# Nanobody variants against phosphoglucosamine mutase

Target, phosphoglucosamine mutase from Actinomycetes: MTVLPQELINVSVADKHAVAQAVSVKQAVADAEAELGERGRVLLRPSGTEQLVRVMVEATTLEAARGTAQRIADIVAKPLS

Starting nanobody, numbered sequentially along the chain: EVQLVESGGGVVQPGGSLRLSCAASGFTGDFDTDSWVRQAPGKGPEWVSSIFDFLGLTLYADSVKGRFTISRDNSKNTLYLQMNSLRPEDTALYYCARDSLDDDGTPRHYSSQGTLVTVSS

Here is the predicted structure of the unmutated complex.
Amino acid sequence: MTVLPQELINVSVADKHAVAQAVSVKQAVADAEAELGERGRVLLRPSGTEQLVRVMVEATTLEAARGTAQRIADIVAKPLS
Amino acid sequence: EVQLVESGGGVVQPGGSLRLSCAASGFTGDFDTDSWVRQAPGKGPEWVSSIFDFLGLTLYADSVKGRFTISRDNSKNTLYLQMNSLRPEDTALYYCARDSLDDDGTPRHYSSQGTLVTVSS
């Protein structure tokens, strides 16, 4: 079974559902999807039981997956306080 | 069993419209991202549009912005692509895909077989 490189980052947040409302998060995901094109994907979801958001990026190289995942995770984690 | 089944393809004149449908079965419908992808003859796959459940976000490729609209009917578990102002370069095999991330972080990917759209005078 062949799987494209993936990076998963679990981001602790104050309010996991508020992340879905953040324009900065939506823009970061939109930018990443445009950058990755047909050979990658971005998935986000809140944890069912914890105050965290899971960020997964799949890309053609592990370096791209990690870089993109970390960039999104930083935005998810930082409400700019 | 998880299935995605598309319909609505066909032959249309330039400037015309088509609506593609993608019916999903066997899914829980939780935190999915649904997409349309197309593949023109002799070319690789090209992402067209996505709708993100968690983010409430719709995205479009620049080549289709303003002409195509993605939507989802949750009561029918069906994804749609409304295609207006069609051009010959929109000719392709169109398929839908669903991506989900389970609560433990496991990704799942499903895709349909595709329906042909031909834009020709």

All structures and binding effects here are computed, and would need experiments to confirm them.

## P107S

For this binder, P107S is predicted to be binding-neutral. The proline rests against target M56, whereas serine only grazes target Q6, R41, L43 and M56. Giving up that small hydrophobic contact has no evident cost, which suggests it contributes little. The starting sequence remains the working design.

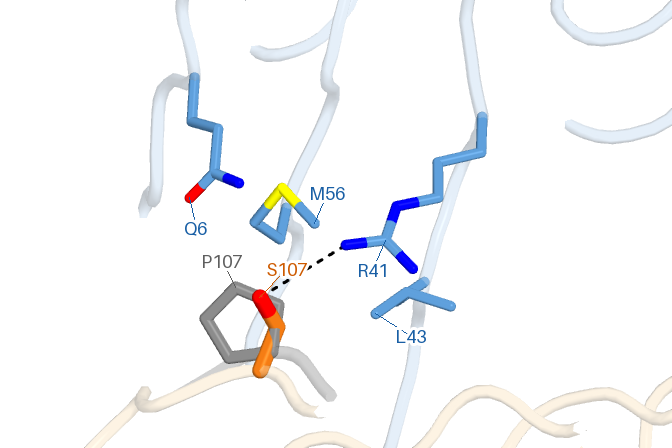
P107S beside target Q6, R41, L43 and M56, with the old side chain in gray, the new one in orange and target residues in blue. Each close-up shows one of several predicted models, with close polar atoms joined by dashes; the description keeps to bonds found in a majority of the models.

## F54Q

Judged against the working design, the F54Q variant's predicted hold on the target is looser. Binder F54 lies against target A20, L44, R45 and P46. Glutamine trades that packing for a backbone hydrogen bond to target Q21, and binder W47 loses its backbone hydrogen bond to target E38. A polar amide is probably a poor substitute for a ring on this largely nonpolar patch.

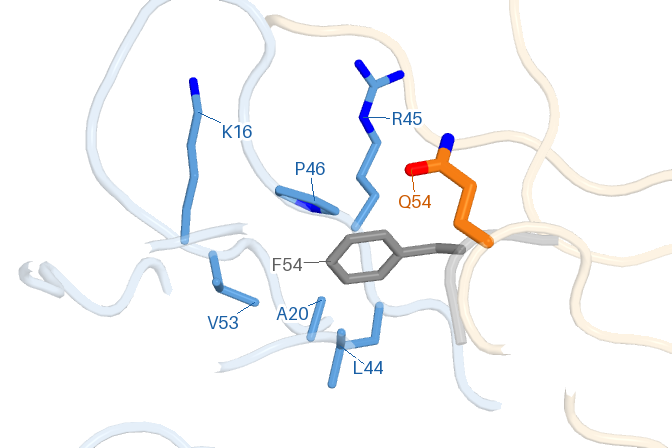
F54Q with target K16, A20, L44, R45, P46 and V53.

## T33R

With T33R, the binder is expected to bind more strongly than the working design. Threonine hardly reaches target L43, while the longer arginine packs against it and forms a salt bridge with target E33. Elsewhere, binder D32 gains a salt bridge to target R45, and binder L55 settles against target A20 and V25. Reach and complementary charge likely account for the gain. T33R is carried forward.

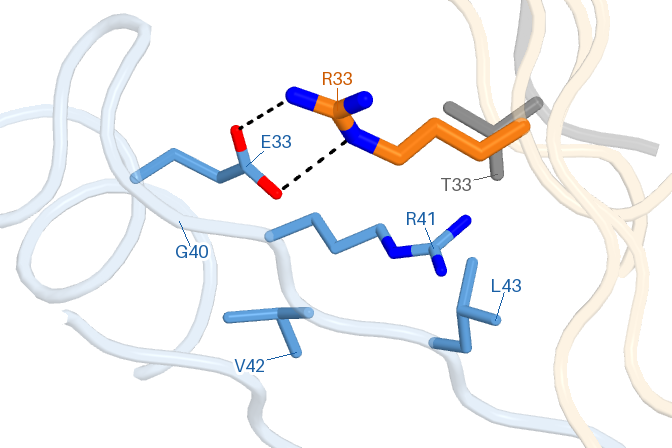
T33R with target E33, G40, R41, V42 and L43.

## L57F

For binding to the target, L57F is modelled as detrimental. Leucine and phenylalanine both sit against K26 and V29 on a target helix, so the ring finds no new partner. Meanwhile binder L55 leaves target A20, and binder R108 loses a backbone hydrogen bond to target R41. The extra bulk may nudge the binder out of position. L57 stays.

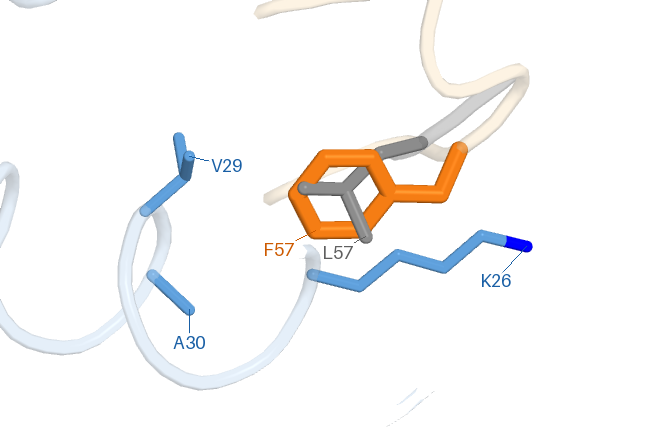
L57F beside target K26, V29 and A30.

## F54V

Set against the working design, F54V is predicted to underperform. Binder F54 here covers target V19, A20, L44, P46 and V53. Valine keeps only P46 and adds a backbone hydrogen bond to target Q21. Neighbouring binder L55 also comes away from target A20, V25 and L44, although binder L57 gains target A30. Together with F54Q, this suggests the site needs size as well as hydrophobicity.

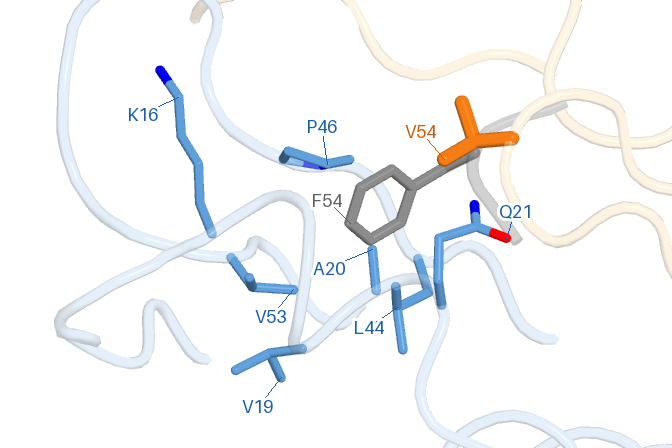
F54V among target V19, A20, Q21, L44, P46 and V53.

## L59Y

In this binder, L59Y is predicted to hinder binding severely. Leucine packs against target A30 and E33. Tyrosine instead contacts target V29 and A30 and hydrogen-bonds to the backbone of target K26. Binder L55 loses its own backbone bond to K26, along with its packing against target A20 and V25. The longer side chain seems to make its hydrogen bond at the expense of L55.

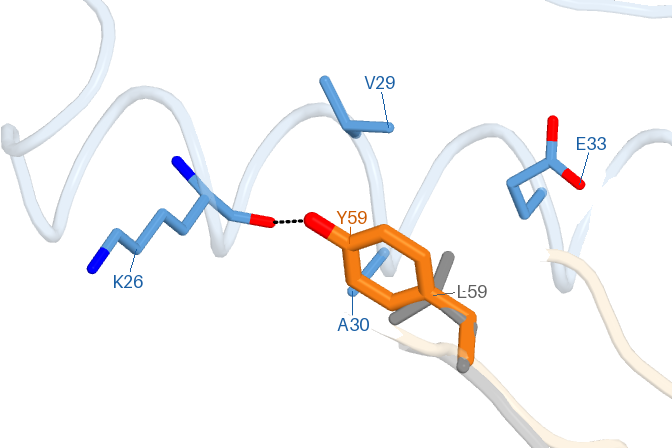
L59Y with target K26, V29, A30 and E33.

## L55Y

Compared with the working design, the L55Y variant has a far looser modelled grip. Binder L55 nestles among target A20, V25, V29 and L44, with a backbone hydrogen bond to target K26. Tyrosine keeps that bond, packs against target K26, V29 and L44, and hydrogen-bonds to the L44 backbone. However, it gives up A20 and V25, and binder F54 loses target V19 and V53. The ring probably fits poorly enough to disturb its neighbour.

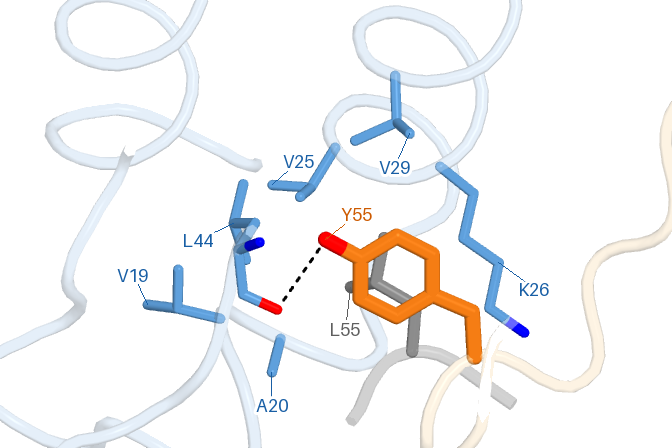
L55Y among target V19, A20, V25, K26, V29 and L44.

## D99S

The D99S variant is expected to bind about as strongly as the working design. Aspartate packs against target R41 and L43 and forms a salt bridge with R41, while serine keeps only L43. Binder R33 and H109 now pack against R41, which may compensate, although R33 brings a like charge close. The salt bridge appears dispensable in this setting. The working design keeps D99.

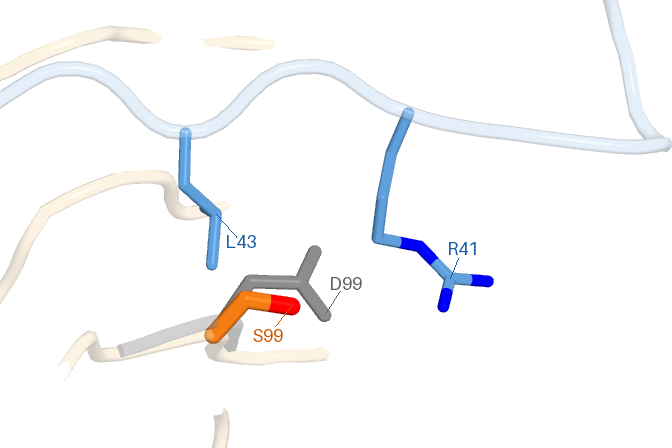
D99S beside target R41 and L43.

## D34M

For predicted binding, D34M is beneficial. Neither aspartate nor methionine makes a steady contact with the target, so direct contacts do not explain the gain. Elsewhere, binder W47 picks up target G37 and binder S50 hydrogen-bonds to target E33. Binder D32 loses its salt bridge to target R45, and binder P107 leaves target Q6 and M56. The mutation may act through the nanobody's own packing. The working design becomes T33R/D34M.

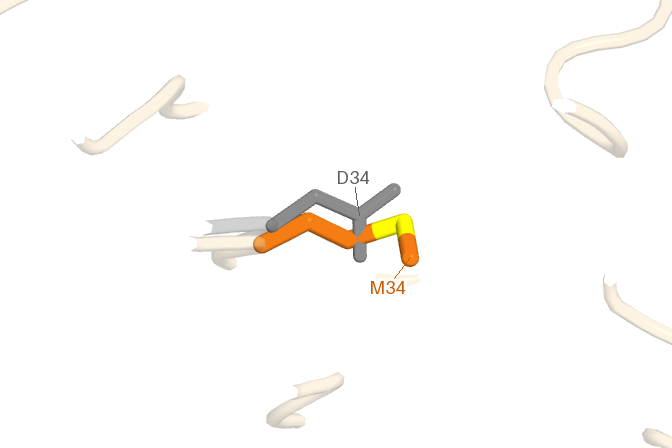
D34M, with no target residue near enough to be drawn.

## R33E

R33E falls far short of the working design in the predictions. Binder R33 forms a salt bridge with target E33 and packs against target R41 and L43. With glutamate, the binder cannot be placed reliably on the target, so its contacts are unknown. A likely cause is that the charge reversal turns attraction to target E33 into repulsion.

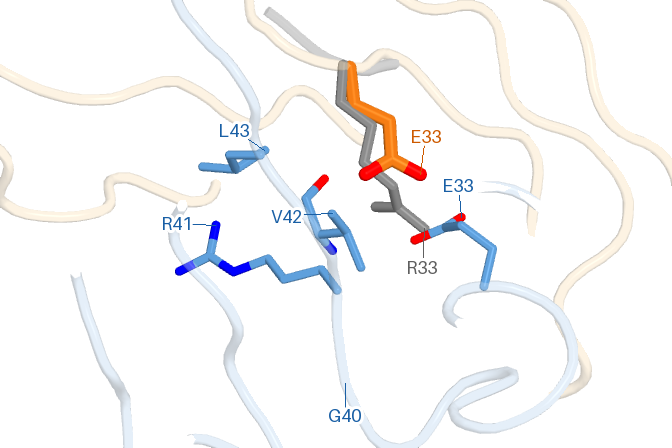
R33E laid onto the earlier design's pose, with target E33, G40, R41, V42 and L43.

## D99Y

For this binder, D99Y is computed to hinder binding. Tyrosine still lies against target R41 and L43 but cannot form the salt bridge, and binder R33 ends up near the like-charged R41. The hydrogen bond from binder S50 to target E33 also goes. Since serine is tolerated without the bridge, albeit before D34M, bulk may matter more here than the missing charge.

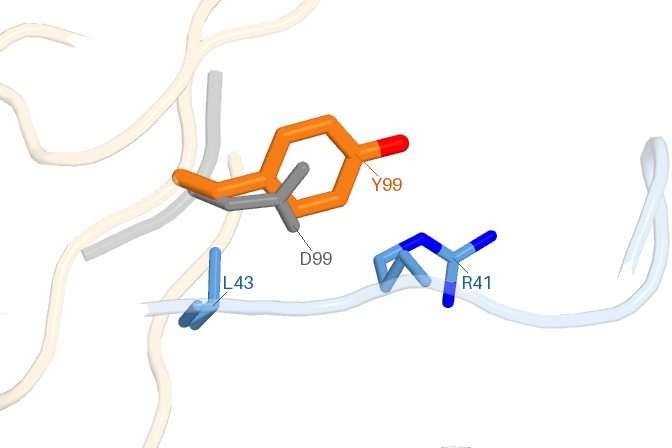
D99Y beside target R41 and L43.

## D102W

Judged against the working design, the D102W variant's predicted hold is looser. Aspartate just brushes target R45, and tryptophan finds no lasting partner, though binder P107 regains target M56. These contacts do not explain the decline. One possibility is that a large hydrophobic group suits this binder loop less well than a small charged one.

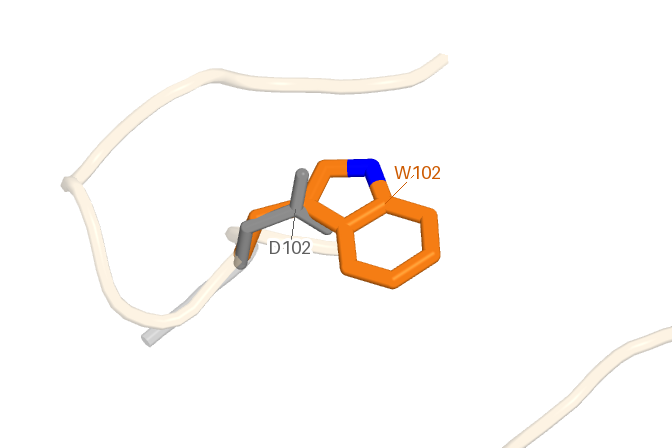
D102W, with no target residue close enough to show.

## L55H

With L55H, the binder is expected to bind much more weakly than the working design. Leucine's packing against target A20, V25, V29 and L44 and its backbone bond to target K26 give way to glancing contacts with target A20, Q21, K26 and L44. Binder P45, W47 and S50 also lose contacts with target E38, G37 and E33, respectively. Histidine's polar ring likely matches this hydrophobic hollow poorly.

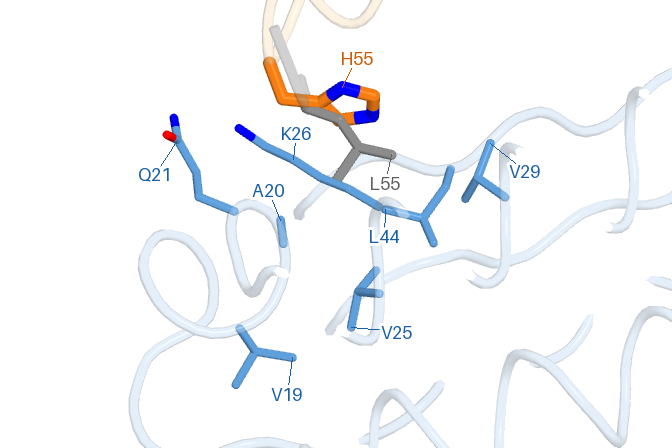
L55H among target A20, Q21, V25, K26, V29 and L44.

## L101V

For binding to the target, L101V is modelled as strongly detrimental. Leucine spans L43, R45 and M56 on the target's strands. Valine retains L43, R45 and the backbone hydrogen bond to R45, but no longer reaches M56. Binder L55 also loses target V25, and binder S50 its bond to target E33. Leucine's extra length appears important for seating the binder on the sheet.

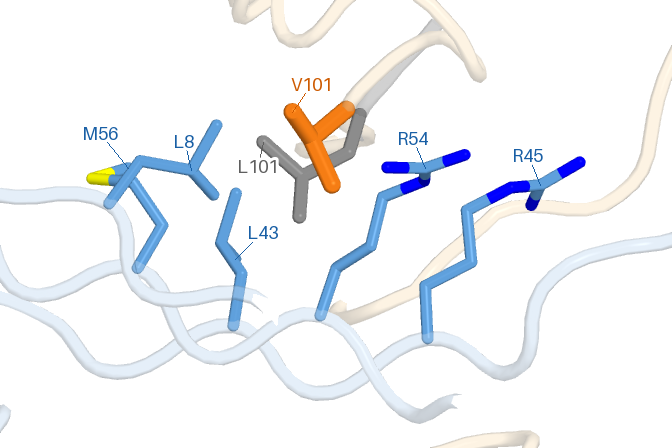
L101V with target L8, L43, R45, R54 and M56.

## D99L

Against the working design, D99L is predicted to underperform by a wide margin. Leucine packs against target L43 and M56, abandoning both the packing and the salt bridge with target R41. Binder D32 regains its salt bridge to target R45, but binder P45 and W47 come away from the target's G37–E38 loop. As with tyrosine, a larger, less polar side chain here seems to shift the wider interface.

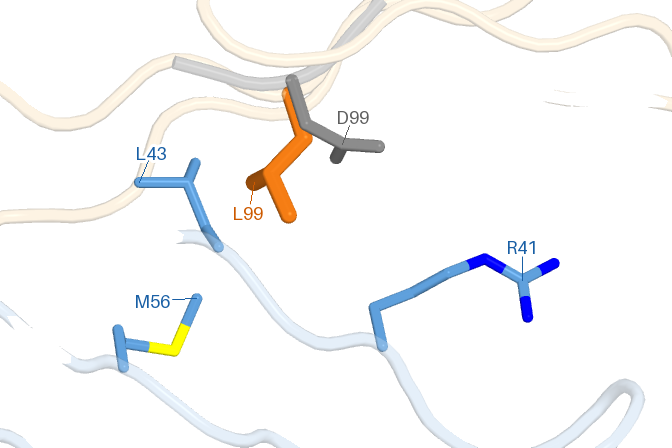
D99L with target R41, L43 and M56.

## H109W

In this binder, H109W is predicted to hinder binding. Both side chains rest against target R41, so the local contact does not account for the difference. Farther away, binder P45, W47 and S50 lose their respective contacts with target E38, G37 and E33. The larger ring may tilt the binder away from that edge.

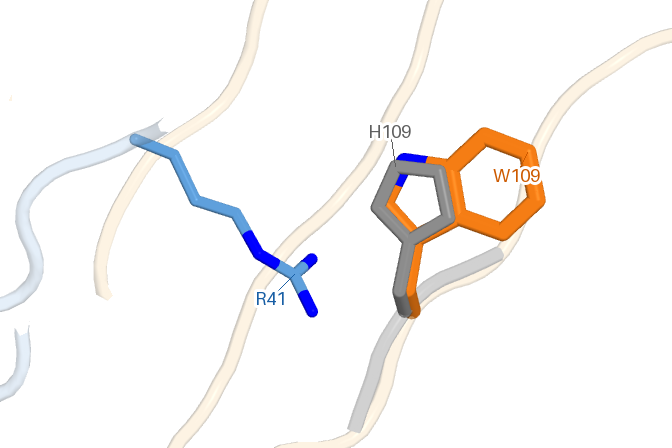
H109W beside target R41.

## L55M

Relative to the working design, the L55M variant has a looser computed hold. Methionine keeps the backbone bond to target K26 and packs against target K26 and V29, but lacks leucine's contacts with target A20, V25 and L44. Binder F54 gains target R45 while losing target V19 and V53. Hydrophobicity alone appears insufficient, and leucine's branched shape probably matters too.

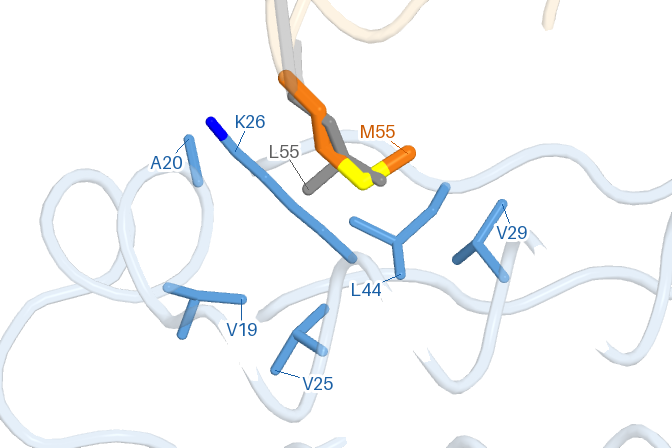
L55M among target V19, A20, V25, K26, V29 and L44.

## L55Y, revisited

With D34M now present, the L55Y variant is again expected to bind far more weakly than the working design. This time tyrosine retains target A20, V29, L44 and the backbone bond to target K26. It still misses target V25, and binder F54 again loses target V19 and V53. The same losses in both backgrounds suggest that binder positions 54 and 55 pack as a unit.

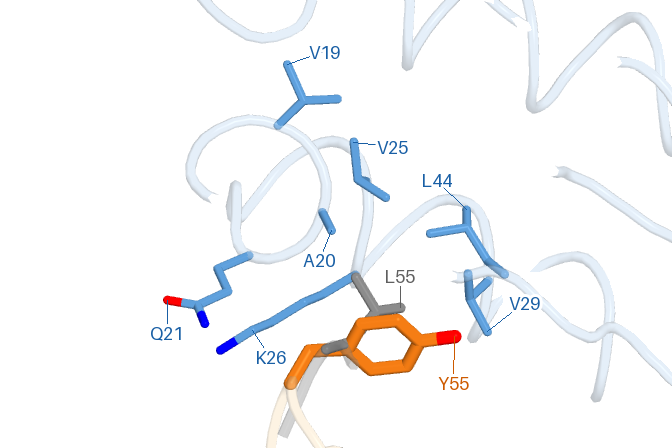
L55Y with target V19, A20, Q21, V25, K26, V29 and L44.

## R33Y

For predicted binding, R33Y is highly detrimental. Tyrosine packs against target R41 and L43 as arginine does, but offers target E33 a hydrogen bond in place of a salt bridge. Binder F31 gains target R45 and P46, while binder D32, P45 and W47 lose packing against target R45, E38 and G37, respectively. Read alongside threonine and glutamate, this points to a need for positive charge as well as reach.

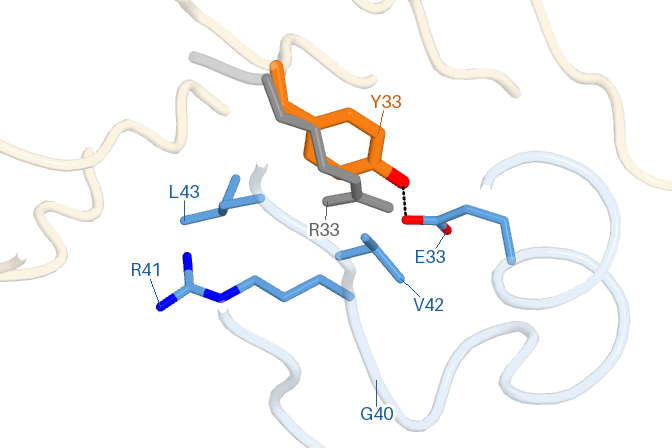
R33Y with target E33, G40, R41, V42 and L43.

## Final design

The best design in the series is T33R/D34M, which is predicted to bind far better than the starting nanobody and has a confidently modelled interface.

Final sequence: EVQLVESGGGVVQPGGSLRLSCAASGFTGDFDRMSWVRQAPGKGPEWVSSIFDFLGLTLYADSVKGRFTISRDNSKNTLYLQMNSLRPEDTALYYCARDSLDDDGTPRHYSSQGTLVTVSS

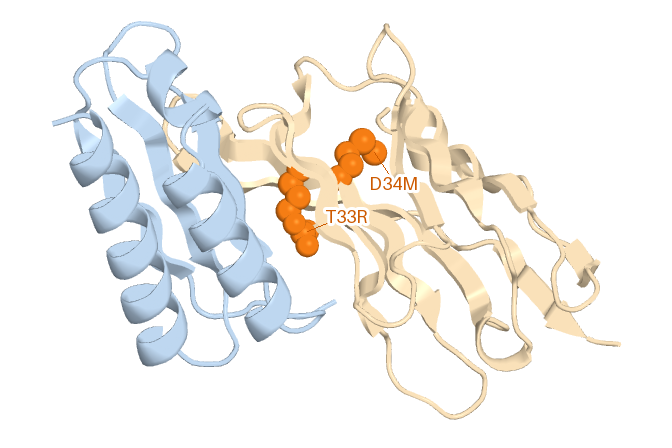
The whole final complex, with the target in pale blue, the binder in pale orange and the T33R/D34M side chains as orange spheres.

## What this target wants from a binder

The predictions favor closely fitted hydrophobic side chains on the target's helices and the adjoining strands. Binder position 54 does best with a large nonpolar ring, phenylalanine, against target V19, A20, L44, P46 and V53. Position 55 prefers leucine against target A20, V25, V29 and L44. Leucine also beats the aromatic replacements tried at binder positions 57 and 59, along the target helix from K26 to E33.

On the sheet side, the predictions favor a long, positive side chain at binder position 33, where arginine pairs with target E33 and covers target L43. Leucine at binder position 101 supplies the reach to target M56. Binder position 99 suits a small polar residue near target R41, and methionine is preferred to aspartate at position 34, apparently for indirect reasons. Position 107 tolerates serine in the starting design.

The mutations to avoid in the binder are those that remove the positive charge at 33, shrink 54 or 101, make 54 polar, or replace L55 with a ring or an unbranched chain. Added bulk at 57, 59, 99, 102 or 109 is also disfavored. In these models, a new hydrogen bond does not make up for disturbing the packing of binder F54 and L55.